Target, a DinB-like domain-containing protein from Bacillaceae: MNQLEESRLMVDWVEQLNEVKEELFFMPIQEGKCSPAEIFAHLTAWDQYTLEQHFESIGEGMVQFDPFPDFDSFNAKAAAQARNGADKSQLIREFMETRLRIIQYVESMPEEKRKQSFWIGSHRFTIESYIEDFLEHDRHHRKQIDKAVGIEEM

Starting design, an 87-residue minibinder: MRRKSREEVVREVRASVERLKALALSMSEEERRRAAREAFDEFLDSNDPEAGALYVLLKQGSPEAIAAVTEEEAISRVLALQPFLIQ

Predicted structure:
């Protein structure tokens, strides 16, 4: 299965979470951990950042980007947005829309473009390797969420 | 989970990269794929730079690419995984 096919399957899985009870979506997946809501806010914020700051500019030929923002501040802001009045369907919709834009953008690229190097600060990536990291990150959180919400649905 | 400093990441990756290359090179392609998923989960669950470095090596796609990864590149790639750490 190629990267874009796997990424579309992630979107399909996320859509199914509309069936999860609202209160369960906002409960921590485990004591001391984020809720599904906070996880999706985190995923969406980084997807938006990546699309807007990197991928769109790579399409225009840019290869050198500023360093990543402070991770703790960025992640805390995303989590706070989830806690401050977002509802489940909004969080799900925002993730799906953002990820589909990334998929569509990458689908429009020549394969050679996906393998070209770019730098965020001093860190070298290709679009291909960046997406591989996203997919493993998705898989990790999908396992966490399935465990938490699957238990409750039984 | 406590975030590791840049210096801690550098030290732990530097200390382990040659052993991790030997381990990765001993695996089949299918074994590397499974081990990469496990290594990434360990990295996200424990913030262990060694697990991050193993993930980076296992995702190189070929034994030749694994062998070619420099210590500096492994360190850089592990530091670049930091955005994925939450909780």
């Amino acid at each position: 299965m190629n990267q874009l096919e796997e990424s579309r399957l992630m979107v399909d899985w996320v859509e199914q979470l509309n069936e999860v009870k609202e209160e369960l979506f906002f409960m921590p997946i485990q004591e001391g951990k984020c809720s599904p809501a906070e996880i999706f806010a985190h995923l969406t914020a980084w997807d938006q950042y990546t699309l807007e700051q990197h991928f769109e500019s790579i399409g225009e030929g840019m290869v050198q980007f500023d360093p990543f923002p402070d991770f703790d501040s960025f992640n805390a802001k995303a989590a706070a947005q989830a806690r401050n009045g977002a509802d489940k369907s909004q969080l799900i919709r925002e993730f799906m829309e953002t990820r589909l834009r990334i998929i569509q953008y990458v689908e429009s690229m020549p394969e050679e473009k996906r393998k070209q190097s770019f730098w965020i600060g001093s860190h070298r990536f290709t679009i291909e390797s960046y997406i591989e990291d996203f997919l493993e990150h998705d898989r990790h959180h999908r396992k966490q969420i399935d465990k938490a919400v699957g238990i409750e649905e039984m | 989970m406590r975030r590791k400093s840049r210096e801690e990441v550098v030290r732990e990756v530097r200390a382990s990269v040659e052993r991790l290359k030997a381990l990765a090179l001993s695996m089949s392609e299918e074994e590397r794929r499974r081990a990469a998923r496990e290594a990434f989960d360990e990295f996200l669950d424990s913030n262990d730079p060694e697990a991050g470095a193993l993930y980076v090596l296992l995702k190189q796609g070929s034994p030749e690419a694994i062998a070619a990864v420099t210590e500096e590149e492994a360190i850089s790639r592990v530091l670049a995984l930091q955005p994925f750490l939450i909780q």

The site is largely helical. One target helix presents Glu132, Asp133, Glu136, His137, Arg139, His140 and Lys143, mainly to binder helices 2 and 3. Binder helix 5 and the tail after it meet target His42, Trp46, Phe68, Phe71 and Asn75, along with a strand bearing His123 and Arg124. Every structure here, and every gain, loss or neutral effect, is a computational estimate rather than a measurement.

## Round 1: positions 37 and 84

The substitutions are p.Arg37Ser/p.Phe84Leu. Binder Arg37, in helix 2, lies against the like-charged target Arg139, while Phe84, in helix 5, contacts target Asp133, Phe134 and His137. In this variant, predicted recognition of the target is improved, and it becomes the current lead.

Ser37 only grazes the target, and Leu84 retains the packing and backbone hydrogen bond with target His137. Relief of charge repulsion may contribute, but neither substitution is tested alone.

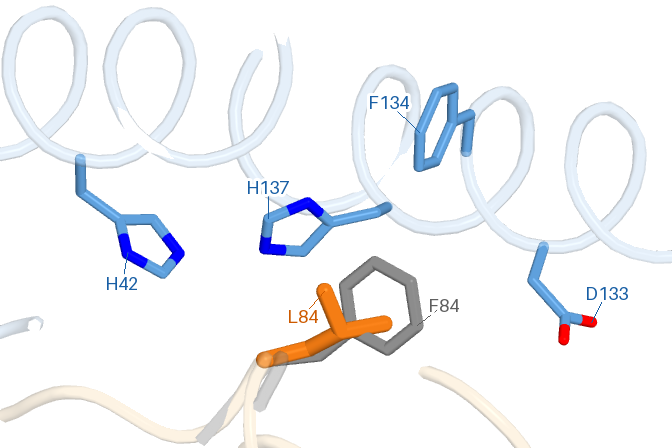
Close-up of p.Phe84Leu with target His42, Asp133, Phe134 and His137, showing the old side chain in gray, the new in orange and target residues in blue. These views use one predicted model apiece and draw its polar contacts as dashes; a bond that most other predictions lack is treated as absent in the text.

## Round 2: position 40

Binder Phe40, in helix 2, rests against target Glu136 and His137. As far as binding goes, p.Phe40Thr is predicted to be detrimental, and the current lead stays. Threonine keeps only the Glu136 contact, probably because it is too short to span both residues.

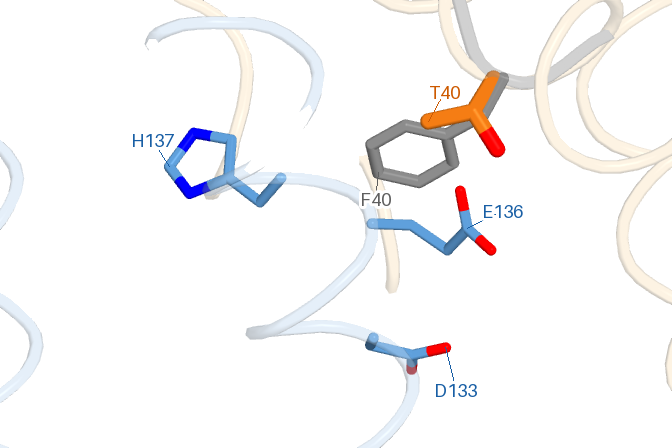
p.Phe40Thr beside target Asp133, Glu136 and His137.

## Round 3: positions 41 and 86

Binder Asp41 hydrogen-bonds to target His140 and forms a salt bridge with Lys143. In the binder's tail, Ile86 nestles among target Cys34, Ile39, His42, Asn75 and His141. The binder is modified through p.Asp41Leu/p.Ile86Gln, and its computed affinity falls sharply, so both are dropped.

The binder now docks differently, with Leu41 against target Glu97 and Arg101, and Gln86 against target Arg93. Losing a charge pair, a hydrophobic anchor or both may undermine the original arrangement.

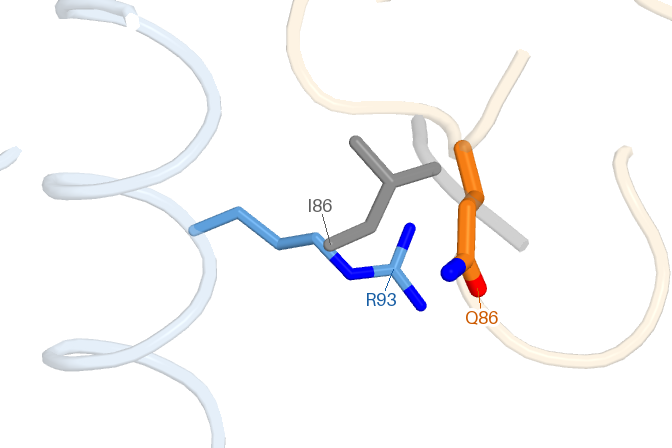
p.Ile86Gln near target Arg93, with the old binder laid onto the new pose.

## Round 4: position 45

Binder Asp45, in helix 2, just brushes target His140 and Gln144. In the modelled complex, p.Asp45Gln is an affinity-reducing change and is not kept. Glutamine lies more firmly against target His140, so the contacts do not explain the loss.

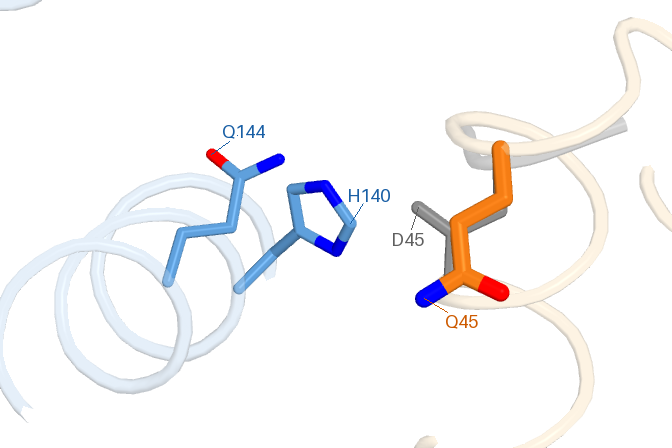
p.Asp45Gln with target His140 and Gln144.

## Round 5: positions 44 and 87

Binder Leu44 leans on target His140, and the terminal Gln87 shares a backbone hydrogen bond with target Cys34. With p.Leu44Thr/p.Gln87Leu, predicted binding weakens greatly, and the pair is discarded.

Thr44 still touches target His140, but Leu87 settles against target Lys33, and backbone bonds to target Cys34 and Asn75 disappear. A displaced tail could be responsible, as could threonine's poorer fit in a helix.

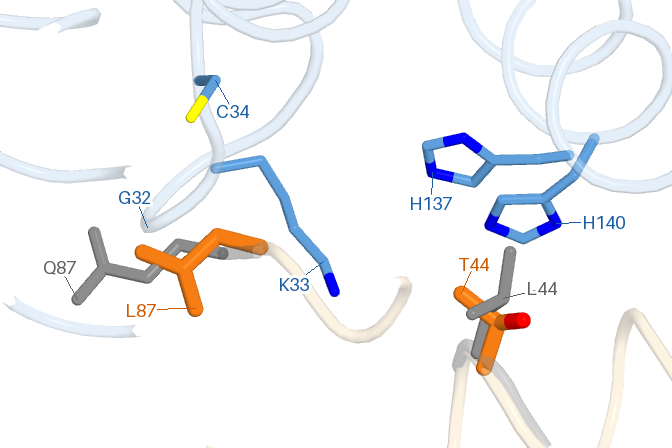
p.Leu44Thr/p.Gln87Leu with target Gly32, Lys33, Cys34, His137 and His140.

## Round 6: position 40

Next, p.Phe40Leu replaces the ring that spans target Glu136 and His137. The model suggests that this leaves affinity lower than before, so Phe40 stays. Leucine also misses target His137, although binder Leu44 picks up that contact. Hydrophobicity alone appears insufficient here.

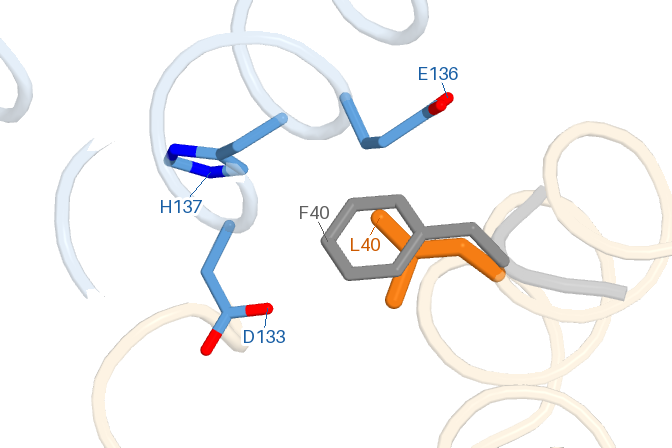
p.Phe40Leu beside target Asp133, Glu136 and His137.

## Round 7: positions 59 and 73

Binder Lys59, in helix 3, forms salt bridges with target Glu132 and Glu136, and binder Glu73, in helix 5, forms one with target Arg124. In the p.Lys59Pro/p.Glu73His variant, predicted recognition is poorer than in the current lead, which is retained.

Neither new residue holds a lasting target contact. The cause may be lost charge pairing or proline's tendency to disrupt helices.

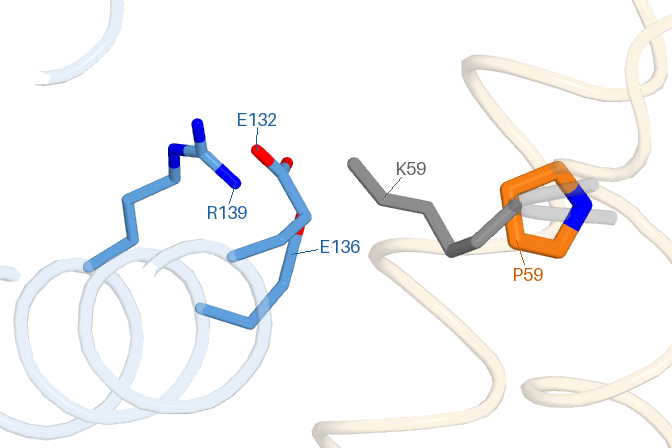
p.Lys59Pro with target Glu132, Glu136 and Arg139.

## Round 8: position 87

Binder Gln87 holds target Cys34 through its backbone. For binding the target, p.Gln87Pro is predicted to be beneficial, and it joins the current lead.

Proline preserves that hydrogen bond and adds packing against the same cysteine. Its ring restricts the backbone, which may also steady the tail in a suitable shape.

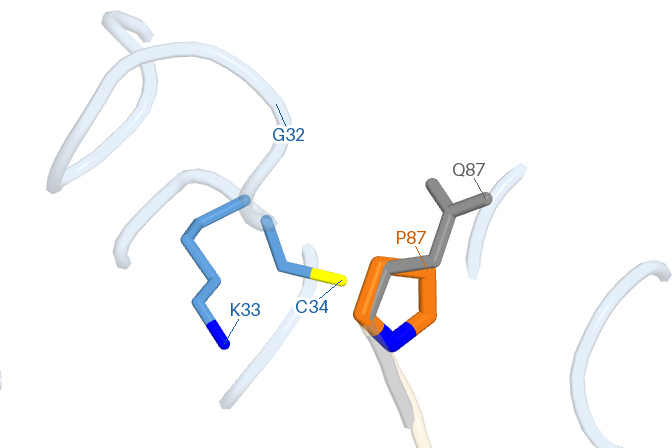
p.Gln87Pro with target Gly32, Lys33 and Cys34.

## Round 9: positions 40 and 85

Binder Phe40 covers target Glu136 and His137, while the backbone of binder Leu85 hydrogen-bonds to target Asn75. When the binder is modified through p.Phe40Asn/p.Leu85Val, its computed affinity falls, and neither is carried forward.

Asn40 bonds to the backbone of target Glu136 but loses His137, and Val85 scarcely reaches target Asn75. This fits the earlier losses at position 40, though either substitution could contribute.

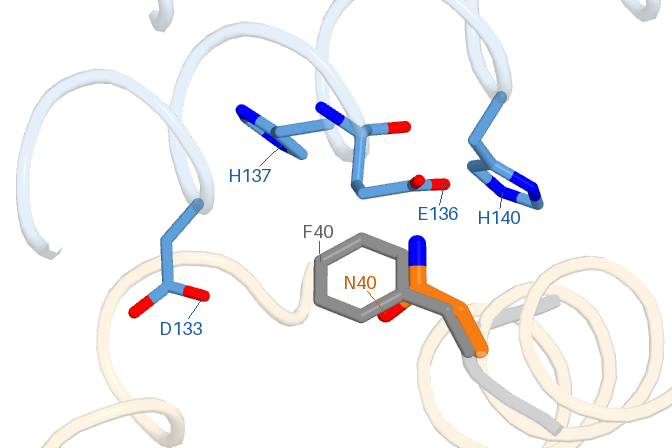
p.Phe40Asn with target Asp133, Glu136, His137 and His140.

## Round 10: position 44

Binder Leu44, in helix 2, makes a nonpolar contact with target His140. In the modelled complex, p.Leu44Lys is a strongly affinity-reducing change and is rejected.

Lysine keeps that contact and adds packing and hydrogen bonds with target His137 and His141. The cost of partly burying a positive charge among histidines may outweigh these additions.

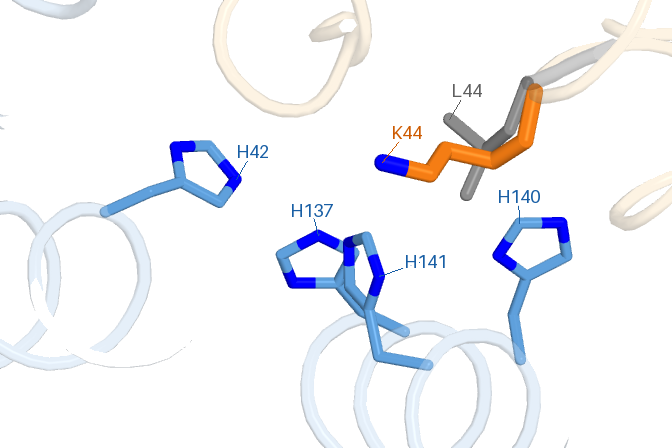
p.Leu44Lys with target His42, His137, His140 and His141.

## Round 11: position 3

Arg3, in the binder's N-terminal loop, lies against target Phe71. With p.Arg3Ala, predicted binding holds about steady, and the current lead is unchanged. Alanine still touches the ring, suggesting that the long charged side chain adds little.

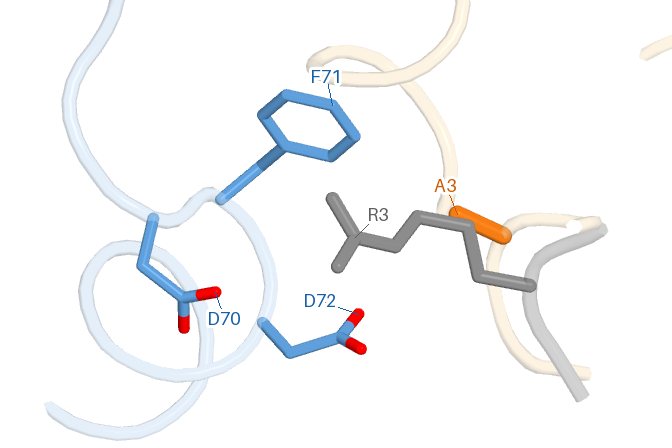
p.Arg3Ala with target Asp70, Phe71 and Asp72.

## Round 12: position 40

Here p.Phe40Arg puts a charged chain in place of the ring contacting target Glu136 and His137. The model suggests that affinity ends up far lower than before, so Phe40 remains.

Arginine forms a salt bridge with target Glu136 but loses His137 and sits near the positive Arg139 and Lys143. Binder Tyr55 also loses its hydrogen bond to target Asp133. Repulsion probably compounds the missing histidine contact common to these Phe40 replacements.

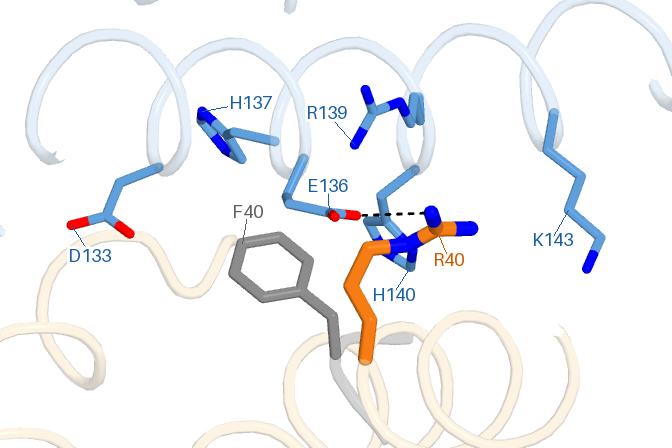
p.Phe40Arg with target Asp133, Glu136, His137, Arg139, His140 and Lys143.

## Round 13: position 83

Binder Pro83, in helix 5, sits against target Trp46, Phe68 and Phe71, with a backbone hydrogen bond to Asn75. In the p.Pro83Arg variant, predicted recognition is improved, making it the current lead.

Arginine keeps the same partners, so the contacts offer no clear explanation. Its long chain and flat, charged tip may suit the aromatic patch, or removing proline may ease the helix.

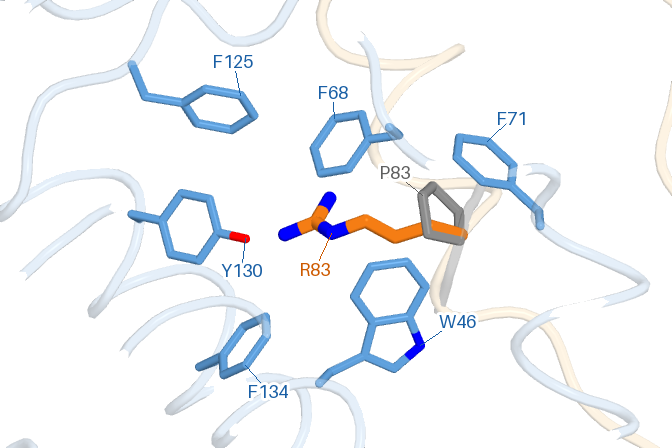
p.Pro83Arg with target Trp46, Phe68, Phe71, Phe125, Tyr130 and Phe134.

## Round 14: position 3

In the current lead, Arg3 touches target Phe71 and forms a salt bridge with Asp72. As far as binding goes, p.Arg3Ile is predicted to be roughly neutral, and it is not adopted. Isoleucine keeps only the ring contact, implying that the salt bridge is dispensable.

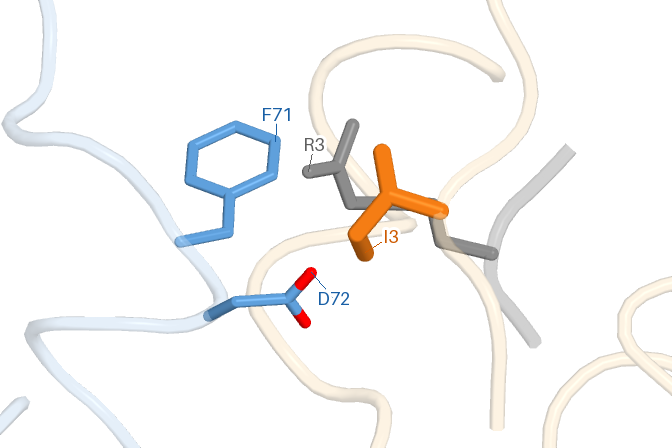
p.Arg3Ile with target Phe71 and Asp72.

## Round 15: position 37

Binder Ser37 now hydrogen-bonds to target Glu136. The binder is modified through p.Ser37Asn, and its computed affinity stays about level, so serine remains. Asparagine bonds to both target Glu136 and Lys143, but the extra bond may merely replace one made with water.

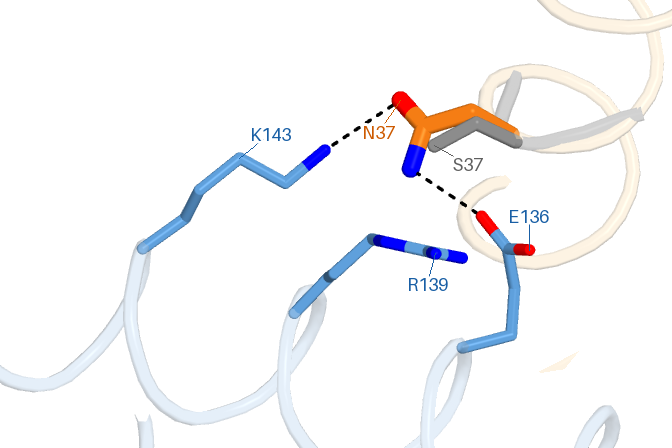
p.Ser37Asn with target Glu136, Arg139 and Lys143.

## Round 16: position 59

Binder Lys59 pairs with target Glu132 and Glu136, close to the like-charged Arg139. In the modelled complex, p.Lys59Asn is essentially affinity-neutral, and the current lead stands.

Asparagine only skims target Glu132, so lost attraction and relieved repulsion may cancel. This hints that the loss in round 7 comes from proline itself or from p.Glu73His.

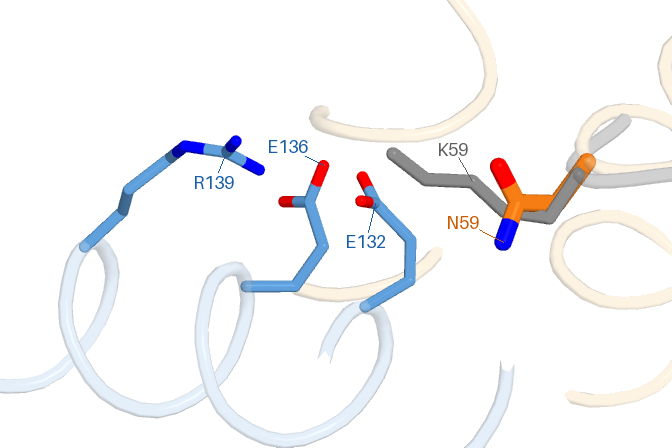
p.Lys59Asn with target Glu132, Glu136 and Arg139.

## The resulting design

The best design comes from round 13 and carries p.Arg37Ser/p.Pro83Arg/p.Phe84Leu/p.Gln87Pro. It is predicted to bind far better than the start, with a confidently modelled interface.

Its sequence: MRRKSREEVVREVRASVERLKALALSMSEEERRRAASEAFDEFLDSNDPEAGALYVLLKQGSPEAIAAVTEEEAISRVLALQRLLIP

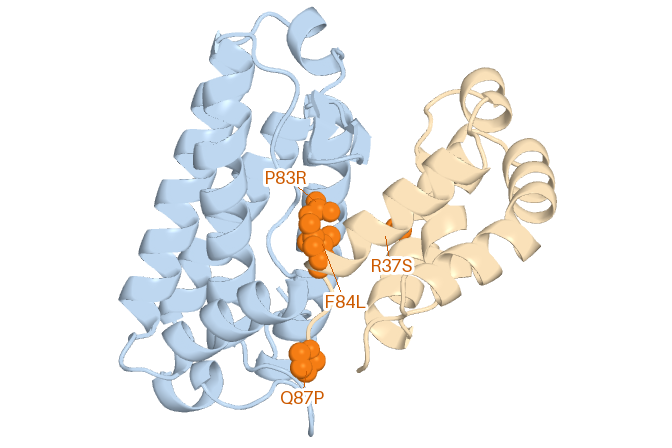
The final complex, with the target pale blue, the binder pale orange and side chains that differ from the start as orange spheres.

## What the target wants

On binder helix 2, the predictions favor aromatic Phe40 across target Glu136 and His137, and nonpolar Leu44 on target His140. They also prefer aspartate to glutamine at position 45. Near the binder's C terminus, they favor Arg83 on the aromatic patch and Pro87 against target Cys34. Ser37, Asp41, Leu84 and Ile86 belong to the favored interface too, though their support comes from paired substitutions. Position 3 tolerates alanine or isoleucine, and positions 37 and 59 tolerate asparagine.

The predictions disfavor smaller side chains at position 40 and, more strongly, positive charge at 40 or 44, even when it brings new polar contacts. Variants that loosen the tail from target Cys34 and Asn75 also fare poorly.